Client: The target is a RelE/ParE family toxin from a Mobiluncus type II toxin-antitoxin system, possibly one domain of it: MFIAPLAERQIDAIYAYLASALLVPETAIEIVDAIEEGILSLEVMPNQGALRKTGAYAGQYRQMFAGRFVIMYWVDDAARTVMVVAVKHTLQDF

The starting nanobody, numbered sequentially like the target, is: DVQLVESGGGLVQPGGSLRLSCAASESISSFFYLAWYRQGPGEQRELVAVILRSGTTYYADSVKGRFTISRDNAKNMVYLLMSNLRPEDTAVYYCNRGSRHPWGQGTQVTVSS

A model of the two together, with the target as the first chain:
Amino acid sequence: MFIAPLAERQIDAIYAYLASALLVPETAIEIVDAIEEGILSLEVMPNQGALRKTGAYAGQYRQMFAGRFVIMYWVDDAARTVMVVAVKHTLQDF
Amino acid sequence: DVQLVESGGGLVQPGGSLRLSCAASESISSFFYLAWYRQGPGEQRELVAVILRSGTTYYADSVKGRFTISRDNAKNMVYLLMSNLRPEDTAVYYCNRGSRHPWGQGTQVTVSS
Repeated sequence: MFIAPLAERQIDAIYAYLASALLVPETAIEIVDAIEEGILSLEVMPNQGALRKTGAYAGQYRQMFAGRFVIMYWVDDAARTVMVVAVKHTLQDF
Repeated sequence: DVQLVESGGGLVQPGGSLRLSCAASESISSFFYLAWYRQGPGEQRELVAVILRSGTTYYADSVKGRFTISRDNAKNMVYLLMSNLRPEDTAVYYCNRGSRHPWGQGTQVTVSS
């Protein structure tokens, strides 16, 4: 399991927005926990996310939901690993 | 499973300081966050401080300016430096890495004259 630096920064930004801008730090914890659980589930079921069909990532990347957030990843079958590349709100473009 | 063990609590006078420690049984460098919680007598457990993987920190309003969370990834340790302690800081303090992670026994902090 590898998590790209962009995805790490995006998870930090999600927490920061919820905790600091919306003033809901406990909700921010719950959301980060759900994202982590989603990411860890990919080690067991890497193909559970739907292949993206449109946009710049079509055909190569999979997406899965953790609440209102999308985890974008691809599976390196040769290395037997999952590469998480982005985590964004469902209303944001990738 | 990673075990998190809290220590460093004790009895202190108002205005005193303590440093709590949280020892992890494995590497903490991959955790998205680590947090300190506390539970006072007859109260629900409340979030006190959070440190993210990036090192960014957040604090409850009741402890801002008095408490500092830090992490040492090389030692697998998380710390809570508590300064200017008040009687209302009396609680059992817990560290945790996820809502599904089992709670440890915690460490008691008692602030009393």

Consultant: Every structure and binding change here comes from computational prediction rather than measurement.

Client: Would the Y33T mutant be a stronger or a weaker candidate for binding?

Consultant: Stronger, the prediction says, so it becomes the baseline. In CDR1, tyrosine lies against target I29, V32 and D33, hydrogen bonding to D33. Threonine keeps only the V32 contact. Lost contacts don't explain a gain, though the smaller residue may fit more easily against this helix.

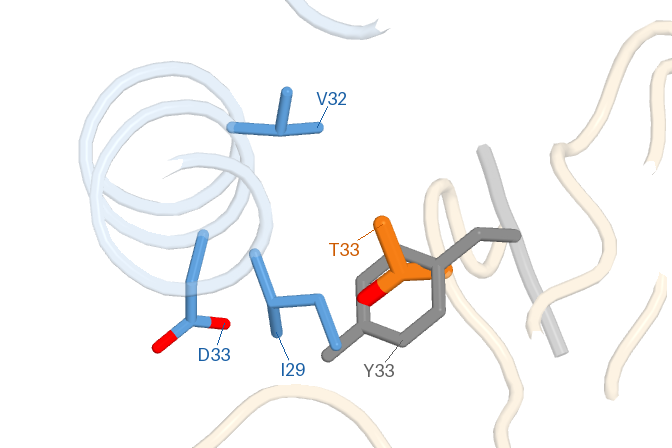
Y33T beside target I29, V32 and D33, with the old side chain gray, the new one orange and target residues blue. In every panel, a dashed line is a polar contact in that particular model; some don't hold up in repeat predictions, and the text doesn't count them.

Client: What happens to affinity when G98R is introduced?

Consultant: Predicted affinity holds steady, and the baseline stays. The CDR3 glycine only grazes target I29 and D33, while arginine reaches D33 and forms salt bridges with E36 and E37. Binder Y58 loses target A19, however, and the added charge brings no net benefit.

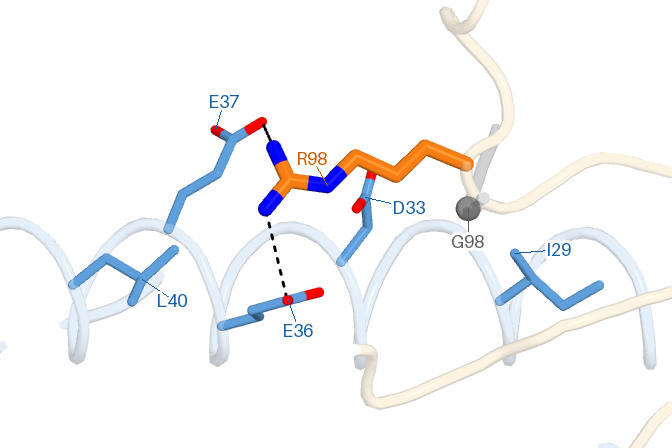
G98R with target D33, E36 and E37.

Client: In what direction, if any, would F32Y/S54P/S99T move binding?

Consultant: Sharply downward in the model. Tyrosine at 32 loses the hydrophobic target residues I3 and I39, and proline in CDR2 cannot make serine's hydrogen bond to target D12. New bonds from binder T99 to target E30, and from binder H101 to target D33 and E37, apparently don't compensate.

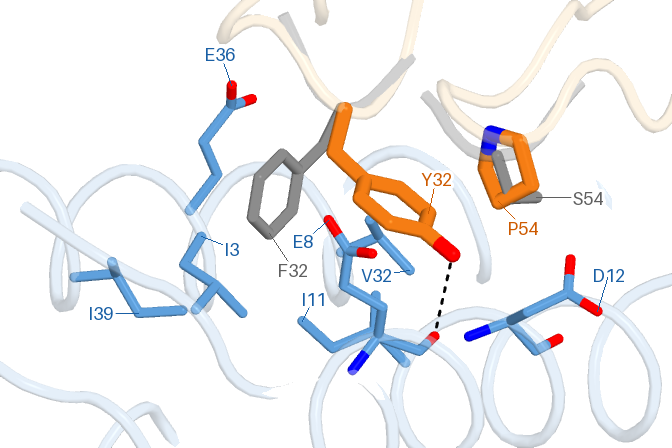
F32Y and S54P with target I3, D12 and I39.

Client: What is your verdict on L52F/G98T: a help, a hindrance, or neither?

Consultant: A large predicted hindrance. Phenylalanine keeps the CDR2 leucine's contacts with target D12 and Y15 and reaches V32, which binder F32 loses. Threonine presses against target I29 and D33, where glycine left room. Either could be crowding the interface.

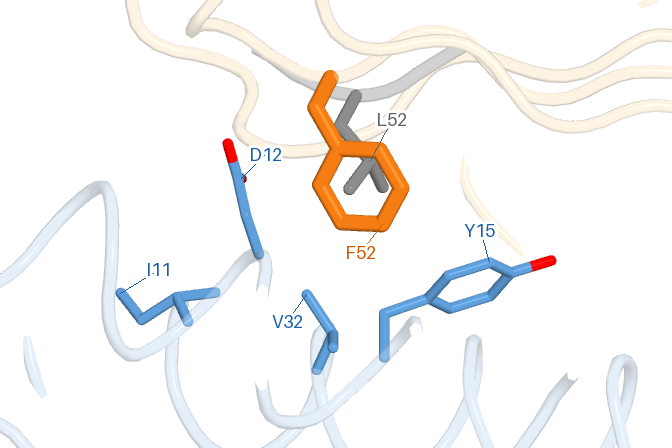
L52F with target D12, Y15 and V32.

Client: Is L52I/R100V a stronger or a weaker candidate?

Consultant: Weaker, by prediction. Isoleucine keeps target Y15 but loses D12. In CDR3, valine gives up arginine's contact with target D33 and its salt bridge to E37, so this acidic patch loses a positive partner.

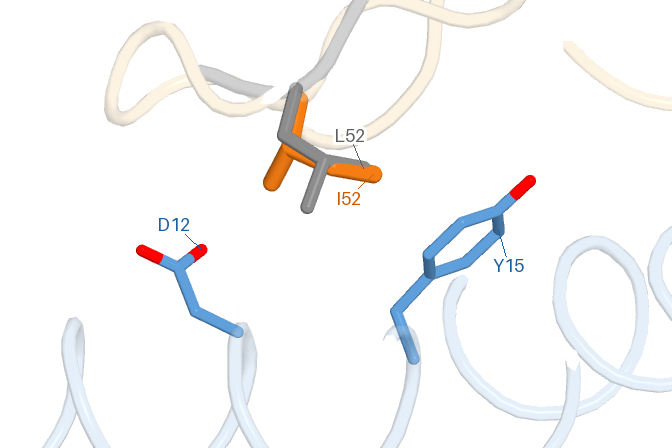
L52I with target D12 and Y15.

Client: What does L52V/R100Y do to affinity?

Consultant: Computed affinity falls steeply. Valine also loses target D12, and tyrosine rests against E30 instead of pairing with E37. Leucine's reach and arginine's charge may both matter, but these paired mutations cannot separate them.

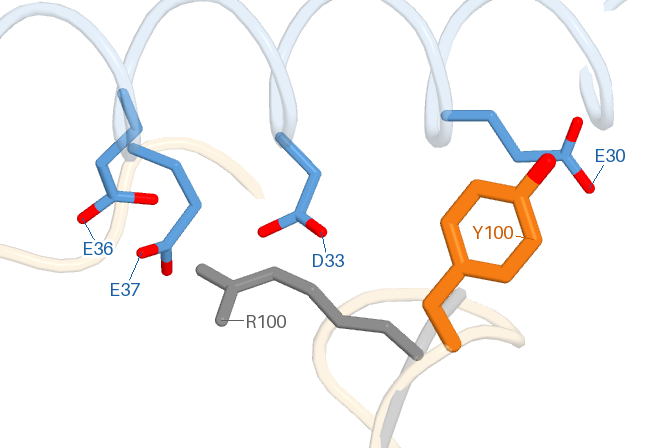
R100Y with target E30, D33 and E37.

Client: Which way would S29A/Y58F move binding?

Consultant: Upward in the model, and both mutations enter the baseline. Binder position 29 makes no lasting contact before or after. In CDR2, removing the hydroxyl at 58 keeps the ring against target Y15 and trades A19 and P25 for A16. Phenylalanine plausibly suits this nonpolar surface, though S29A could contribute indirectly.

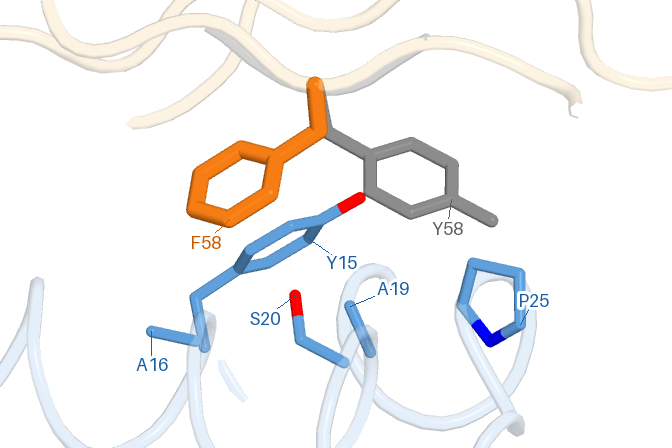
Y58F with target Y15, A16, A19 and P25.

Client: Is F58P/R97K a help, a hindrance, or neither?

Consultant: A predicted hindrance. Proline still touches target Y15 but loses A16, while lysine preserves the CDR3 salt bridge to target E36. The missing ring or proline's backbone restraint could be responsible, although lysine isn't ruled out.

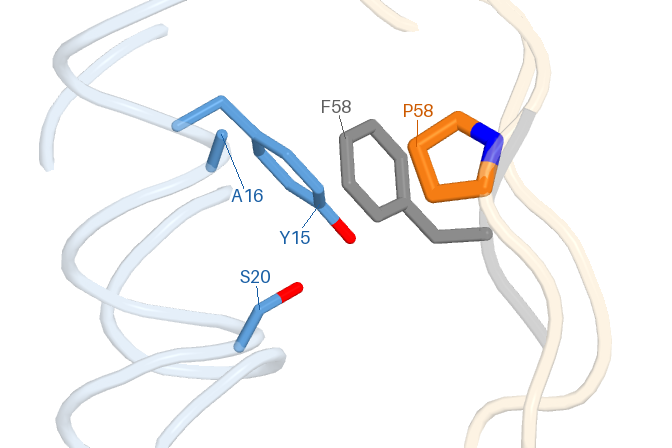
F58P with target Y15 and A16.

Client: Would F32M/L52I be stronger or weaker?

Consultant: Much weaker, the model suggests. Methionine keeps most of phenylalanine's contacts but loses target I39. Isoleucine again loses target D12, and binder R53 no longer lies against target E8. Loosening both CDR1 and CDR2 may be costly.

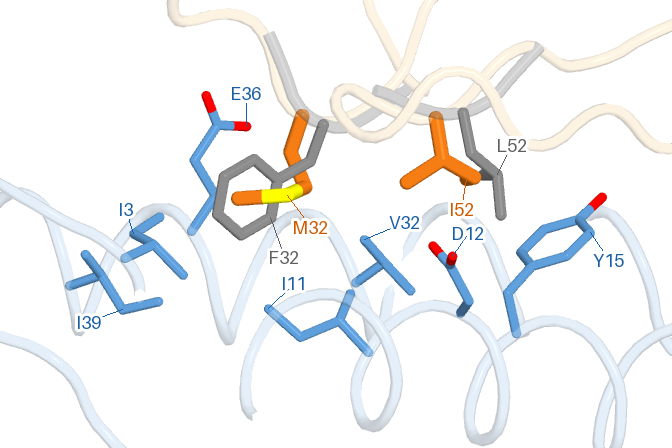
F32M and L52I with target D12, Y15 and I39.

Client: What happens to affinity with V50Y/S54K/R100K?

Consultant: Predicted affinity drops sharply, with no reliable placement of the binder, so the new contacts are unknown. In the baseline, V50 sits against target Y15 and I29, S54 bonds to target D12, and R100 pairs with target D33 and E37. Any of those could be disrupted.

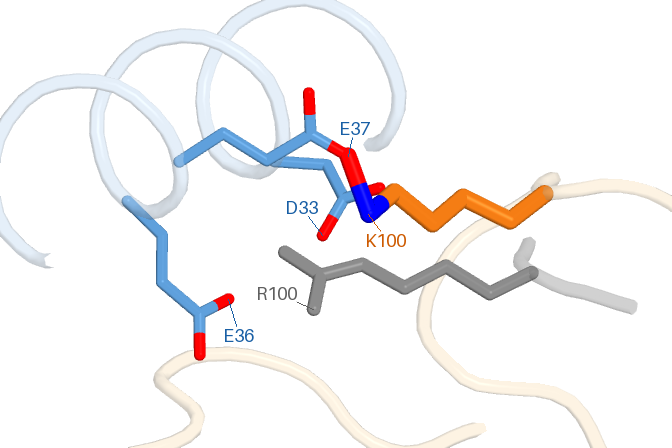
R100K with target D33, E36 and E37.

Client: Does T56S move binding in either direction?

Consultant: It stays put in the prediction, and the baseline is unchanged. The CDR2 threonine hydrogen bonds to target D12, whereas serine only brushes it. That bond appears dispensable here.

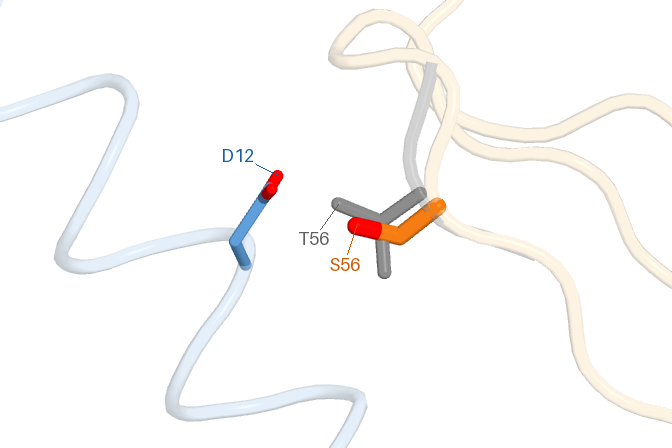
T56S with target D12.

Client: What is your verdict on F31T/F32H/R53K?

Consultant: Neither help nor hindrance, as modelled. Threonine reaches target L40, histidine trades phenylalanine's hydrophobic contacts for a hydrogen bond to target E37, and lysine keeps the salt bridge to target E8. Binder R97 switches from target E36 to D33, R100 loses its bridge to E37, and binder T33 bonds to E36. The exchanges seem to balance.

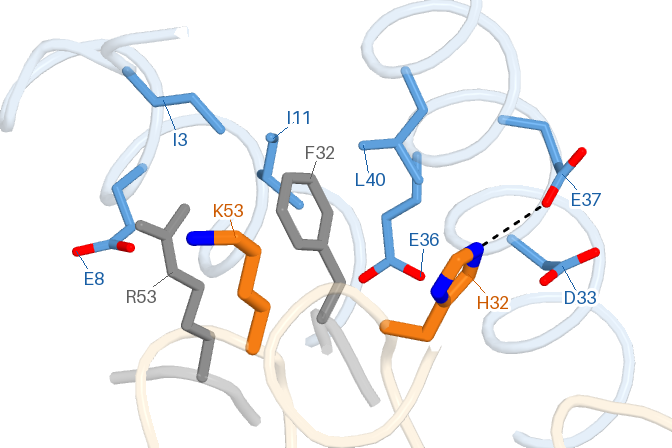
F32H and R53K with target E8, I11 and E37.

Client: Is S30T a stronger or a weaker candidate?

Consultant: Neither; it is predicted to be equivalent. Both residues merely skim target E36 from CDR1, so the extra methyl has little to engage.

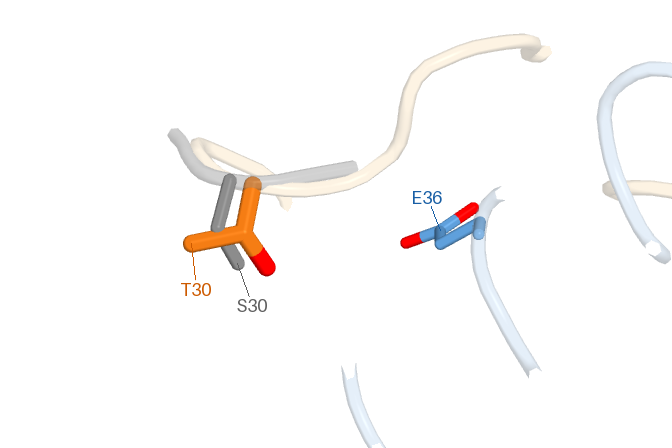
S30T with target E36.

Client: How does affinity respond to F32Q?

Consultant: Computed affinity holds steady. Glutamine loses target V32 and I39 but keeps I11 and the backbone hydrogen bond with E36, and adds a bond to E8. An aromatic ring evidently isn't required at this position.

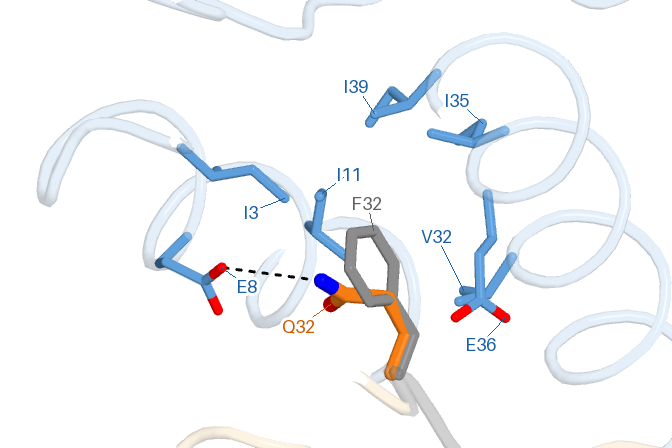
F32Q with target E8, I11, V32, E36 and I39.

Client: Where would F32K/V50F take binding?

Consultant: Far downward, by prediction. Lysine gains salt bridges to target E8 and D12 but loses I39 and the backbone bond with E36. Phenylalanine at 50 touches target Y15 and I29, as valine does, yet binder F58 leaves Y15 and A16 for P25. The added bulk may displace that neighbor.

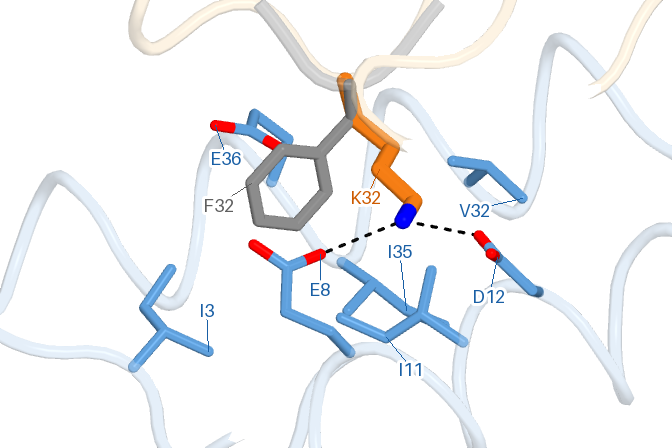
F32K with target E8, D12 and E36.

Client: Would L52F/R53K/R97K help or hinder?

Consultant: The model expects it to hinder. Phenylalanine again takes target V32 from binder F32. K53 keeps the salt bridge to target E8 with less close contact, while K97 loses the bridge to target E36. Crowding and the shorter reach of lysine are both plausible causes.

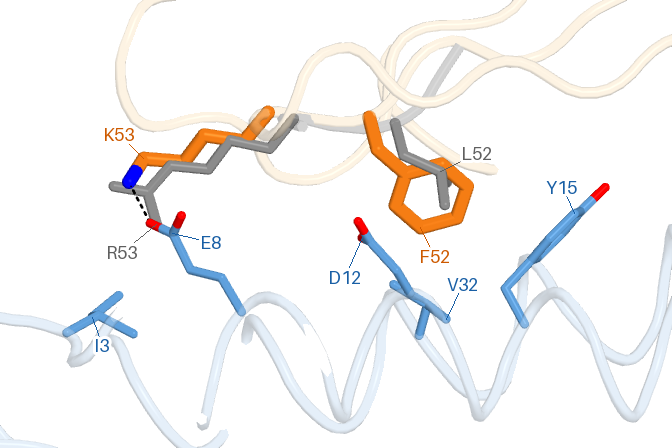
L52F and R53K with target E8, D12, Y15 and V32.

Client: Is S30K/T33L/F58V stronger or weaker?

Consultant: Neither; it looks equivalent in the model, so the baseline stands. Lysine reaches target L40, and leucine swaps threonine's hydrogen bond to target D33 for contacts with Y15 and I29. Valine loses target A16, and binder F32 loses target V32. Gains and losses may cancel.

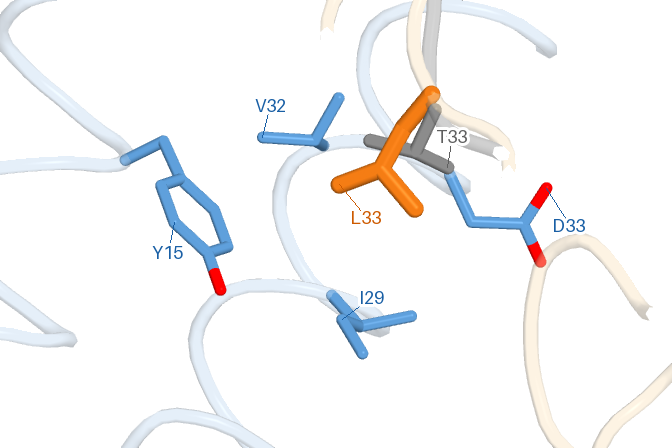
T33L with target Y15, I29, V32 and D33.

Client: What happens to affinity with F32L/T56S/H101K?

Consultant: Predicted affinity rises, and all three join the baseline. Leucine loses target I39 but keeps I11, V32 and the backbone bond with E36. Serine retains the hydrogen bond to target D12 this time, and binder position 101 has no persistent contact either way. T56S alone is neutral, which hints at leucine's fit or lysine's charge near an acidic surface, but the contacts don't settle it.

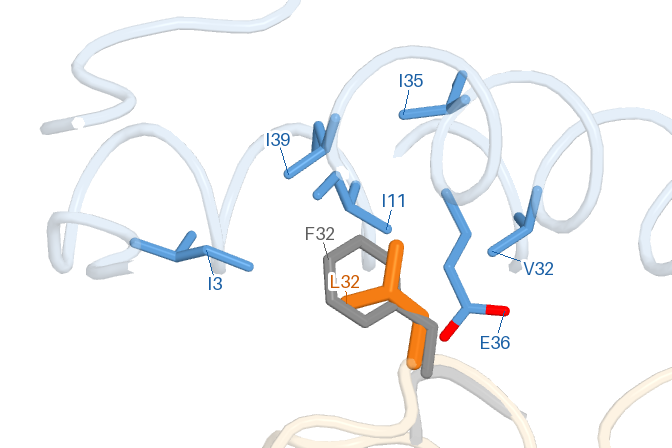
F32L with target I11, V32, E36 and I39.

Client: In what direction would F31R/L32Y/V50W move binding?

Consultant: Steeply downward in the prediction. Arginine gains a salt bridge to target E43, and tryptophan bonds to target Y15 and reaches P25. But the binder shifts: Y32 leaves target I11 and V32 for L40 and E37, and binder F58 loses target A16. The larger side chains may force it out of position.

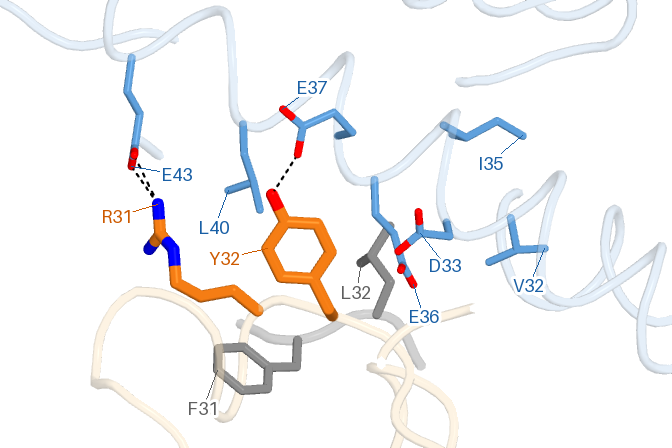
L32Y and F31R with target V32, E37, L40 and E43.

Client: Which design comes out best overall?

Consultant: The S29A/F32L/Y33T/T56S/Y58F/H101K mutant, which has a confidently modelled interface and is predicted to bind far better than the start: DVQLVESGGGLVQPGGSLRLSCAASESIASFLTLAWYRQGPGEQRELVAVILRSGSTFYADSVKGRFTISRDNAKNMVYLLMSNLRPEDTAVYYCNRGSRKPWGQGTQVTVSS

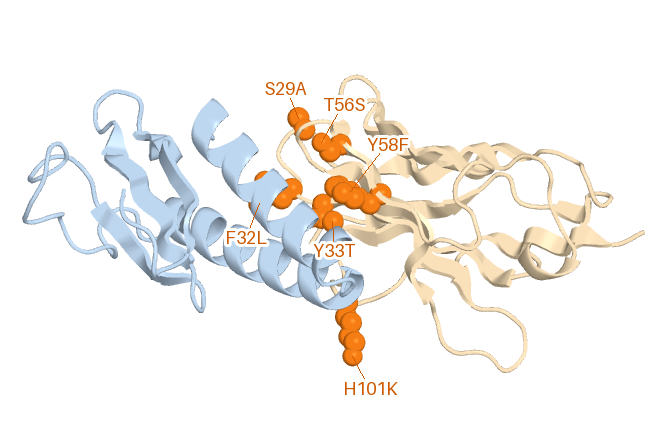
The final complex, with the target pale blue, the binder pale orange and side chains that differ from the start as orange spheres.

Client: What does this target want from a binder?

Consultant: The predictions favor moderately sized hydrophobic side chains against its helices: binder L32 on target I11 and V32, V50 on Y15 and I29, L52 on D12 and Y15, and F58 on Y15 and A16. Framework L47 covers target P25 and I29. Position 33 does better with threonine than tyrosine, and position 32 tolerates glutamine.

Around that core, they favor partners for the target's acids: R53 for E8, small hydroxyl residues at 54 and 56 for D12, S99 for D33, R97 for E36, and R100 for E36 and E37. Extra salt bridges alone promise no gain.

The mutations to avoid are aromatics at 50, tyrosine at 32, proline at 54 or 58, and replacements for L52 or R100. Each appears only alongside other mutations, so these cautions rest on combinations that fare worse in the predictions.